The binder, a nanobody, covers a mostly helical surface of an HxlR family transcriptional regulator from Streptomyces, along with the edge of a loop. All structures here are modeled, so every effect on binding is a prediction and not a measurement.

Target sequence: MVHRRHDPDVCGVTAAIAVIEGKWKTTLLWLLESGPHRPAALRRQVPGLTEKVLTVALREMEADGLVHREVHDVLPPKTVYSLTGFGRDLAEALGPLSDWGYRRLEKMTEAEAEAS

Starting binder: QVQLQESGGGLVQAGGSLRLSCAKSGRTAHLHTTGWFRQAPGKEREFVAAIKWSGGSTNYADSVKGRFTILRDKGMNTAYLQMNSLEPEDTAVYYCAATRFYTSSENLFAFWGQGTQVTVSS

The predicted pose of the binder on its target:
């Protein structure tokens, strides 16, 4: 059964997953954990991330309250993204899940080596 | 929130050995990869070695294979770089770095130490 994003009966884990759906949002969340970034810096850190995809992902994360967008009034104008406190709380909450995920990846690597 | 502190740098003669340490503190429980990078004067920073924290698998730059060993002590939350058979070209500032990603790609390391100088005299 799939709960919709704003369903009042949704599991808290399901609600959290809804704000990180897609290929890039967890990656962006964690890169921003080290501090503010310009979009160009994020693109350099993530091969395959196009400007259009990055912009959409960051704007959705902003709408979900995870990141803050600041435009510096200089020439040329600079846009900088950083985590909100809410976004940082989410990044921390994902830590144990990430640990589990990487343990699974290690098991897959071991299984592939044994099968070869 | 995550602090990395390198130690163990210094001056050593060519052919000698040196062991660097990187103590991690703060919110470190979910950092999956810890590694070492170095930057020689006038050159770009380059990868040296990385270790996957949970499983212990390692990888190395070709220039240091067989001479350097990255080690971890999970209880002390510390990574080490054992550097043997040092050459003058190993002279650089050595940086500890960490990331939540399963990677050795510099661009995905989010947390960096301040660096420790290693100087290898001929």
């Amino acid at each position: 059964m799939v709960h919709r994003r704003h369903d009042p009966d949704v599991c808290g884990v399901t609600a959290a997953i809804a704000v990180i759906e897609g290929k890039w949002k967890t990656t962006l969340l964690w890169l921003l954990e080290s501090g503010p970034h310009r979009p160009a810096a994020l693109r350099r850190q993530v091969p395959g991330l196009t400007e259009k995809v990055l912009t959409v992902a960051l704007r959705e994360m902003e709408a979900d309250g995870l990141v803050h967008r600041e435009v510096h009034d200089v020439l040329p104008p600079k846009t900088v993204y950083s985590l909100t406190g809410f976004g940082r709380d989410l990044a921390e909450a994902l830590g144990p899940l990430s640990d589990w995920g990487y343990r699974r990846l290690e098991k897959m690597t071991e299984a592939e080596a044994e099968a070869s | 929130q995550v602090q990395l502190q390198e130690s163990g740098g210094g001056l050593v003669q060519a052919g000698g050995s040196l062991r660097l340490s990187c103590a991690k503190s703060g919110r470190t429980a979910h950092l999956h990869t810890t590694g070492w990078f170095r930057q020689a004067p006038g050159k770009e920073r380059e990868f040296v070695a990385a270790i996957k924290w949970s499983g212990g698998s390692t990888n190395y730059a070709d220039s240091v294979k067989g001479r350097f060993t990255i080690l971890r002590d999970k209880g002390m939350n510390t990574a080490y770089l054992q550097m043997n058979s040092l050459e003058p070209e190993d002279t650089a500032v050595y940086y500890c770095a960490a990331t939540r990603f399963y990677t050795s790609s510099e661009n995905l390391f989010a947390f960096w130490g301040q660096g420790t100088q290693v100087t290898v005299s001929s």

Numbering runs sequentially along each chain, without an antibody scheme. Each mutant is built on the running best, initially the starting binder.

## Mutant 1: F111D

Binder F111, in CDR3, rests against target E33 and S34. What does F111D do to binding?

Result: It is predicted to impair binding. No reliable pose emerges, probably because aspartate removes the ring's packing and puts a negative charge beside E33.

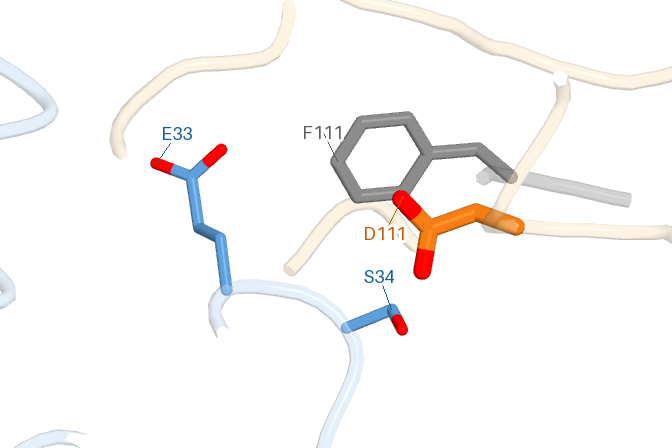
F111D near target E33 and S34, with the old side chain gray, the new one orange and target residues blue. The close-ups each come from a single predicted structure, whose polar contacts are dashed; a bond that most other predictions lack is treated as absent in the text.

## Mutant 2: R27S and R100L

Binder R27, in CDR1, forms a salt bridge with target E92. R100, in CDR3, forms one with target E33 and lies against W30. Is R27S with R100L bad news for binding?

Result: Yes, the prediction worsens, and the pose is uncertain. Neither replacement can pair with glutamate, though their effects cannot be separated here.

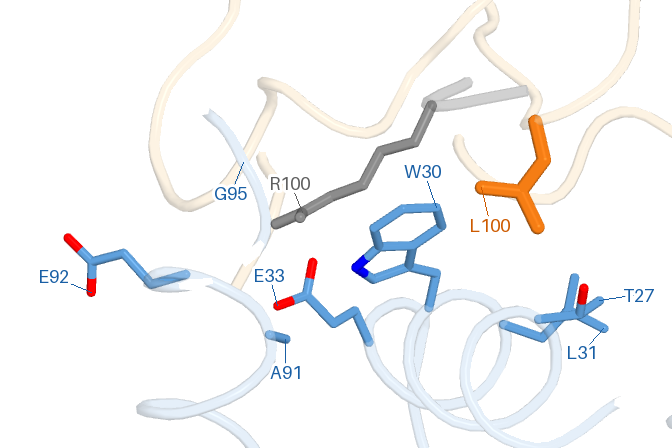
R100L with target W30, E33 and neighbors.

## Mutant 3: S54N

Binder S54, in CDR2, grazes target E106. Does the S54N mutant bind more tightly than the running best?

Result: No, about as tightly in the model, and it is not kept. Asparagine only brushes target D99, suggesting a peripheral position.

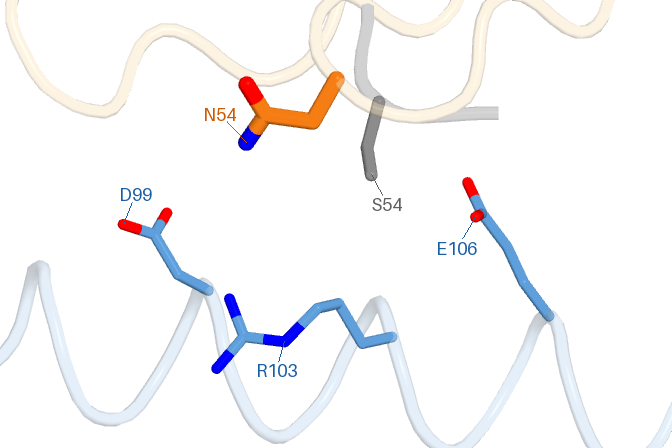
S54N near target D99, R103 and E106.

## Mutant 4: R100G

Binder R100 meets target W30 and E33. How does R100G affect binding?

Result: Predicted binding weakens, with no dependable pose. Glycine gives up both the charge and the long side chain, which likely help anchor CDR3.

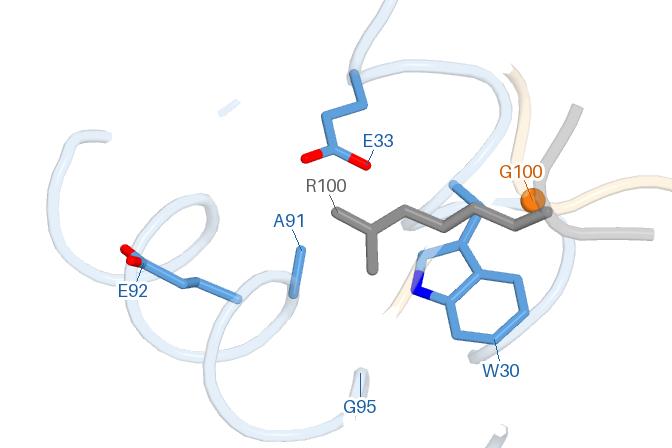
R100G with target W30, E33 and neighbors.

## Mutant 5: Y102R

Binder Y102, in CDR3, touches the target's own Y102 and hydrogen-bonds to it through the backbone. Does Y102R hurt binding?

Result: No, it is predicted to help, and this becomes the running best. Arginine preserves those contacts and adds a salt bridge to target E106, the likely source of the gain.

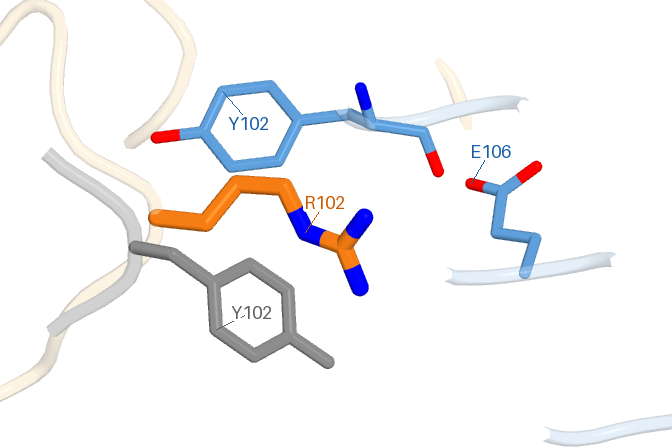
Binder change Y102R beside target Y102 and E106.

## Mutant 6: L108Y

Binder L108, in CDR3, lightly touches target T27, L31 and Q45. Is binding tighter with L108Y?

Result: No, it is predicted to be weaker. Tyrosine skims target T27, L31, V46 and P47 without settling against them. The larger, more polar ring may fit poorly, but the contacts do not show why.

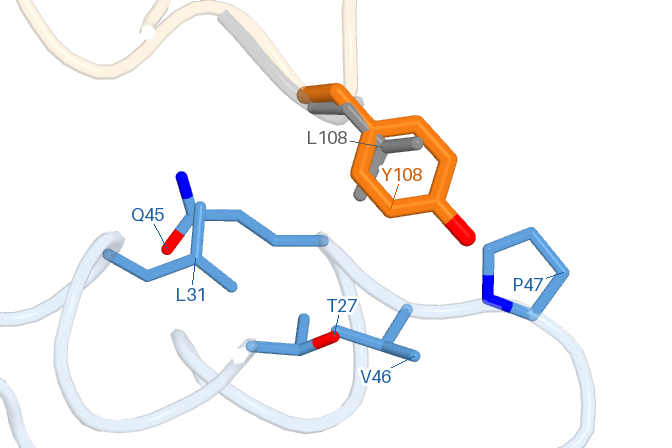
L108Y among target T27, L31, Q45, V46 and P47.

## Mutant 7: S105N

Binder S105, in CDR3, has no lasting contact with the target. What does S105N do?

Result: It leaves predicted binding about the same and is not kept. Asparagine finds no partner either, and binder N107 loses its hydrogen bond to the backbone of target Q45 at little apparent cost.

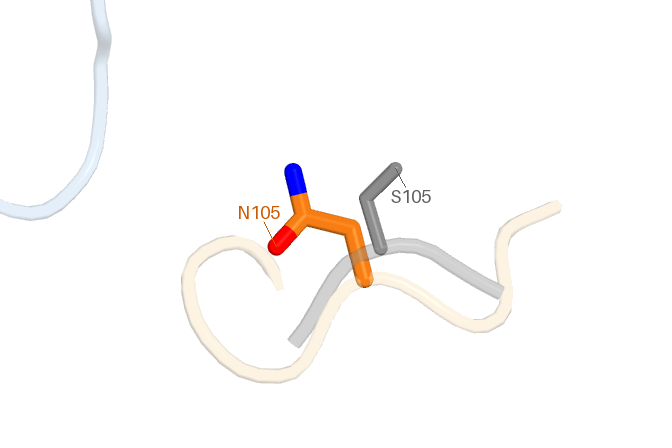
S105N, with no target residue close enough to draw.

## Mutant 8: F101S

Binder F101, in CDR3, sits against target T27 and W30. Is F101S bad news?

Result: Yes, predicted binding is far worse, and no convincing pose remains. Small, polar serine probably leaves the hydrophobic surface of W30 poorly covered.

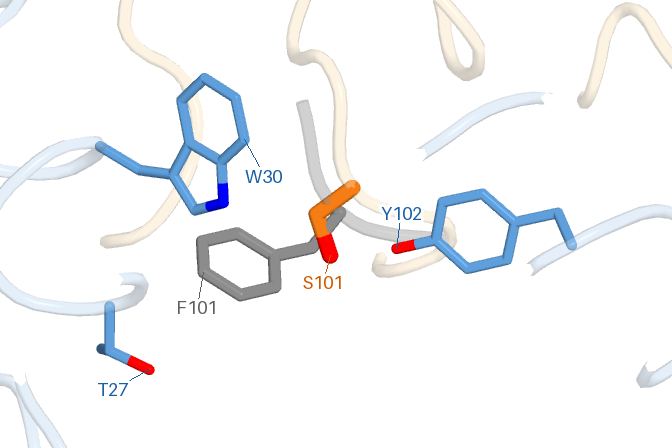
F101S near target T27, W30 and Y102.

## Mutant 9: N107G

Binder N107, in CDR3, touches target Q45 and hydrogen-bonds to its backbone. Does the N107G mutant hold the target more tightly?

Result: Yes, in the model, and it becomes the running best. Glycine hydrogen-bonds to Q45 through its own backbone. Its flexibility may let CDR3 settle more comfortably there.

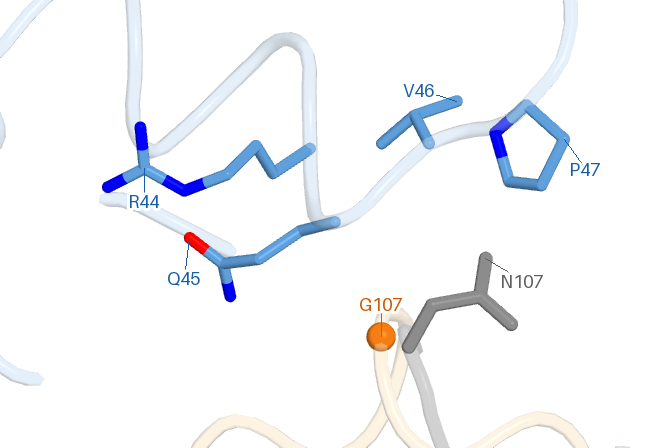
N107G beside target R44, Q45, V46 and P47.

## Mutant 10: G55S and S105V

Neither binder G55, in CDR2, nor S105 stays in contact with the target. What follows from G55S with S105V?

Result: Predicted binding is essentially unchanged, and the pair is set aside. Neither new residue engages the target, which may explain why.

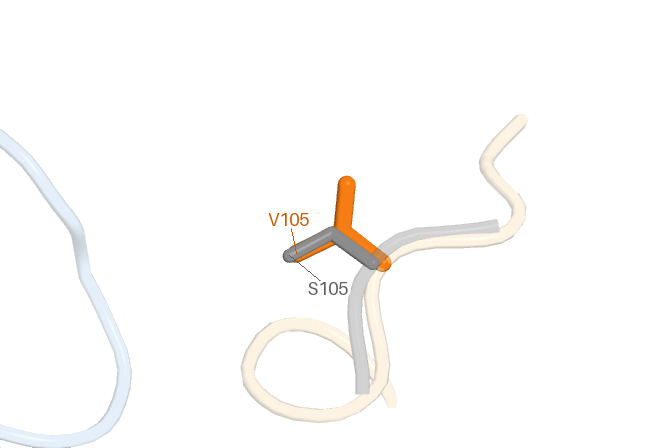
S105V, with no target residue near enough to show.

## Mutant 11: F101H and G107N

Binder F101 contacts target T27 and W30, while the G107 backbone bonds to Q45. Is F101H with G107N harmful?

Result: Yes, predicted binding falls sharply, without a reliable pose. Earlier designs held a pose with N107, so polar histidine against W30 is suspect, but it is not tested alone.

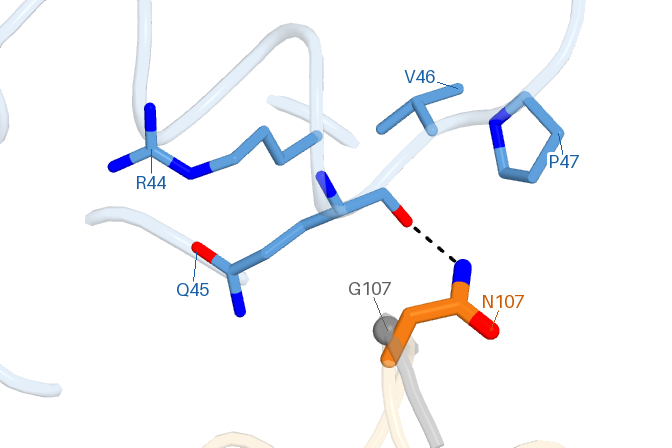
G107N beside target R44, Q45, V46 and P47.

## Mutant 12: R100I

Binder R100 still lies against target W30 and pairs with E33. Does R100I tighten binding?

Result: No, binding is predicted to be far weaker, and the pose is uncertain. Like leucine and glycine, isoleucine cannot pair with E33, so hydrophobic bulk seems a poor substitute for arginine.

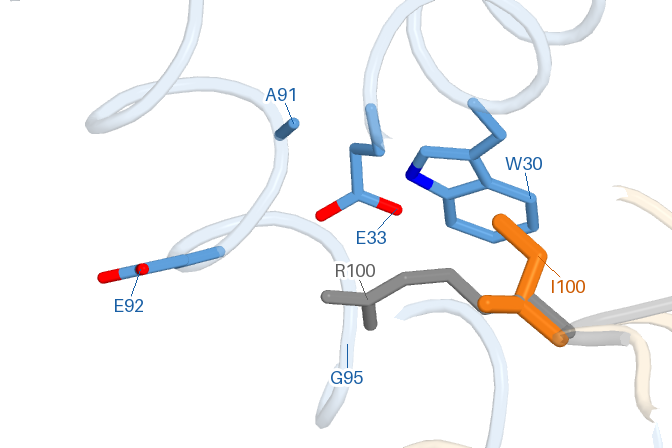
R100I laid onto the running best's pose, near target W30 and E33.

## Mutant 13: A29E and F101I

Binder A29, in CDR1, makes no regular target contact, and F101 covers target T27 and W30. What do A29E and F101I do together?

Result: They enhance predicted binding, giving a new running best. I101 keeps the T27 and W30 contacts, while E29 finds no partner. Binder A110 now meets target L31, and R27 loses its packing against E92 but keeps the salt bridge. Position 101 apparently needs no ring, though neither change can be credited alone.

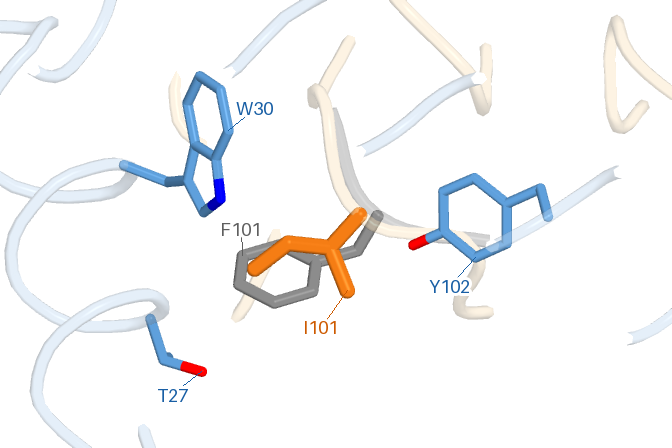
F101I near target T27, W30 and Y102.

## Mutant 14: R100F, R102K, S105A and L108F

Binder R100 pairs with target E33 over W30, and R102 with E106 beside Y102. S105 grazes target P47, and L108 now rests on V46. Are R100F, R102K, S105A and L108F together bad news?

Result: Yes, the prediction is far worse, with no trustworthy pose. Losing R100 fits the earlier pattern, but the other changes may contribute.

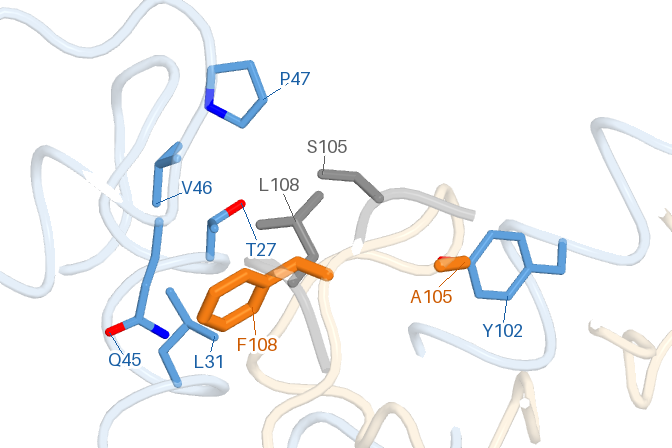
L108F and S105A laid onto the running best's pose, near target L31, V46 and P47.

## Mutant 15: R27F

Binder R27 forms a salt bridge with target E92. Does the R27F mutant bind more tightly?

Result: No, about as tightly in the model, and it is not kept. The ring lies against E92, and this packing may offset the lost charge pair.

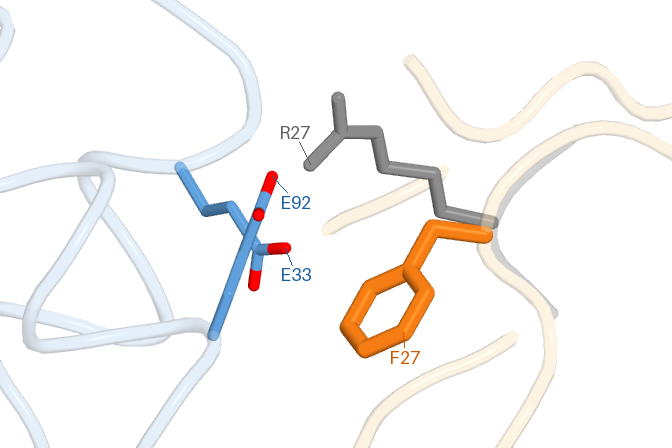
R27F with target E33 and E92.

## Mutant 16: R27F, K52F, G55S and S105V

Binder R27 pairs with target E92, and K52, in CDR2, has no persistent contact. G55 brushes target E106, and S105 brushes P47. What is the effect of R27F, K52F, G55S and S105V together?

Result: Predicted binding improves, and this becomes the running best. F27 rests on E92 and V105 on P47. F52 and S55 make no lasting contact, and binder A110 loses its packing with L31.

R27F alone was neutral, as was G55S with S105V in an earlier design. The gain could come from the new P47 contact, an indirect effect of K52F, or the combination.

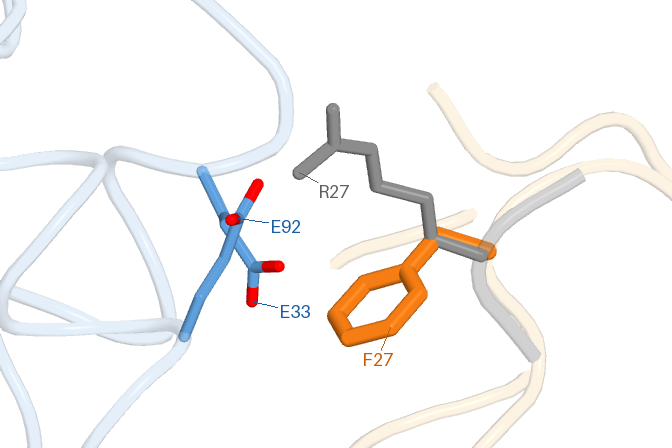
R27F with target E33 and E92.

## What the target wants

The overall best is mutant 16, which carries R27F, A29E, K52F, G55S, F101I, Y102R, S105V and N107G. It has a confidently modeled interface and is predicted to bind far better than the starting binder.

Final binder: QVQLQESGGGLVQAGGSLRLSCAKSGFTEHLHTTGWFRQAPGKEREFVAAIFWSSGSTNYADSVKGRFTILRDKGMNTAYLQMNSLEPEDTAVYYCAATRIRTSVEGLFAFWGQGTQVTVSS

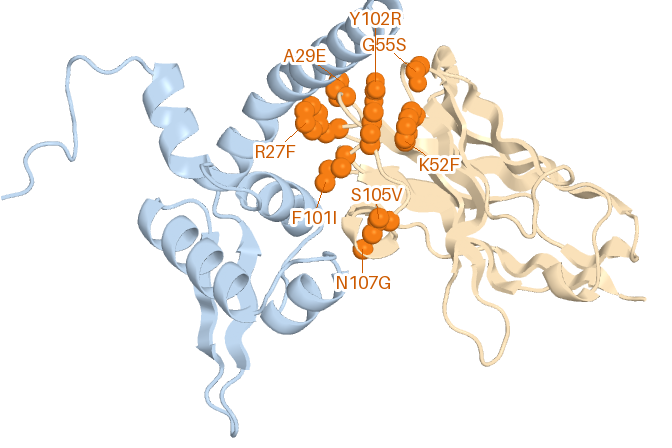
The final complex, with the target pale blue, the binder pale orange and side chains that differ from the start as orange spheres.

The predictions favor an interface carried by CDR3. They call for arginine at binder position 100, against target W30 and E33, and at 102, reaching E106. Position 101 suits a hydrophobic side chain, isoleucine or phenylalanine, over T27 and W30, and F111 covers E33 and S34. Near target Q45, V46 and P47, the models favor glycine at 107 and leucine at 108, and accept valine at 105.

In CDR1, position 27 takes arginine or phenylalanine against target E92. Binder H30 and H32 hydrogen-bond to target D99 in the final model, although neither is varied.

The predictions argue against uncharged replacements for R100, polar residues at 101, a negative charge at 111 and tyrosine at 108.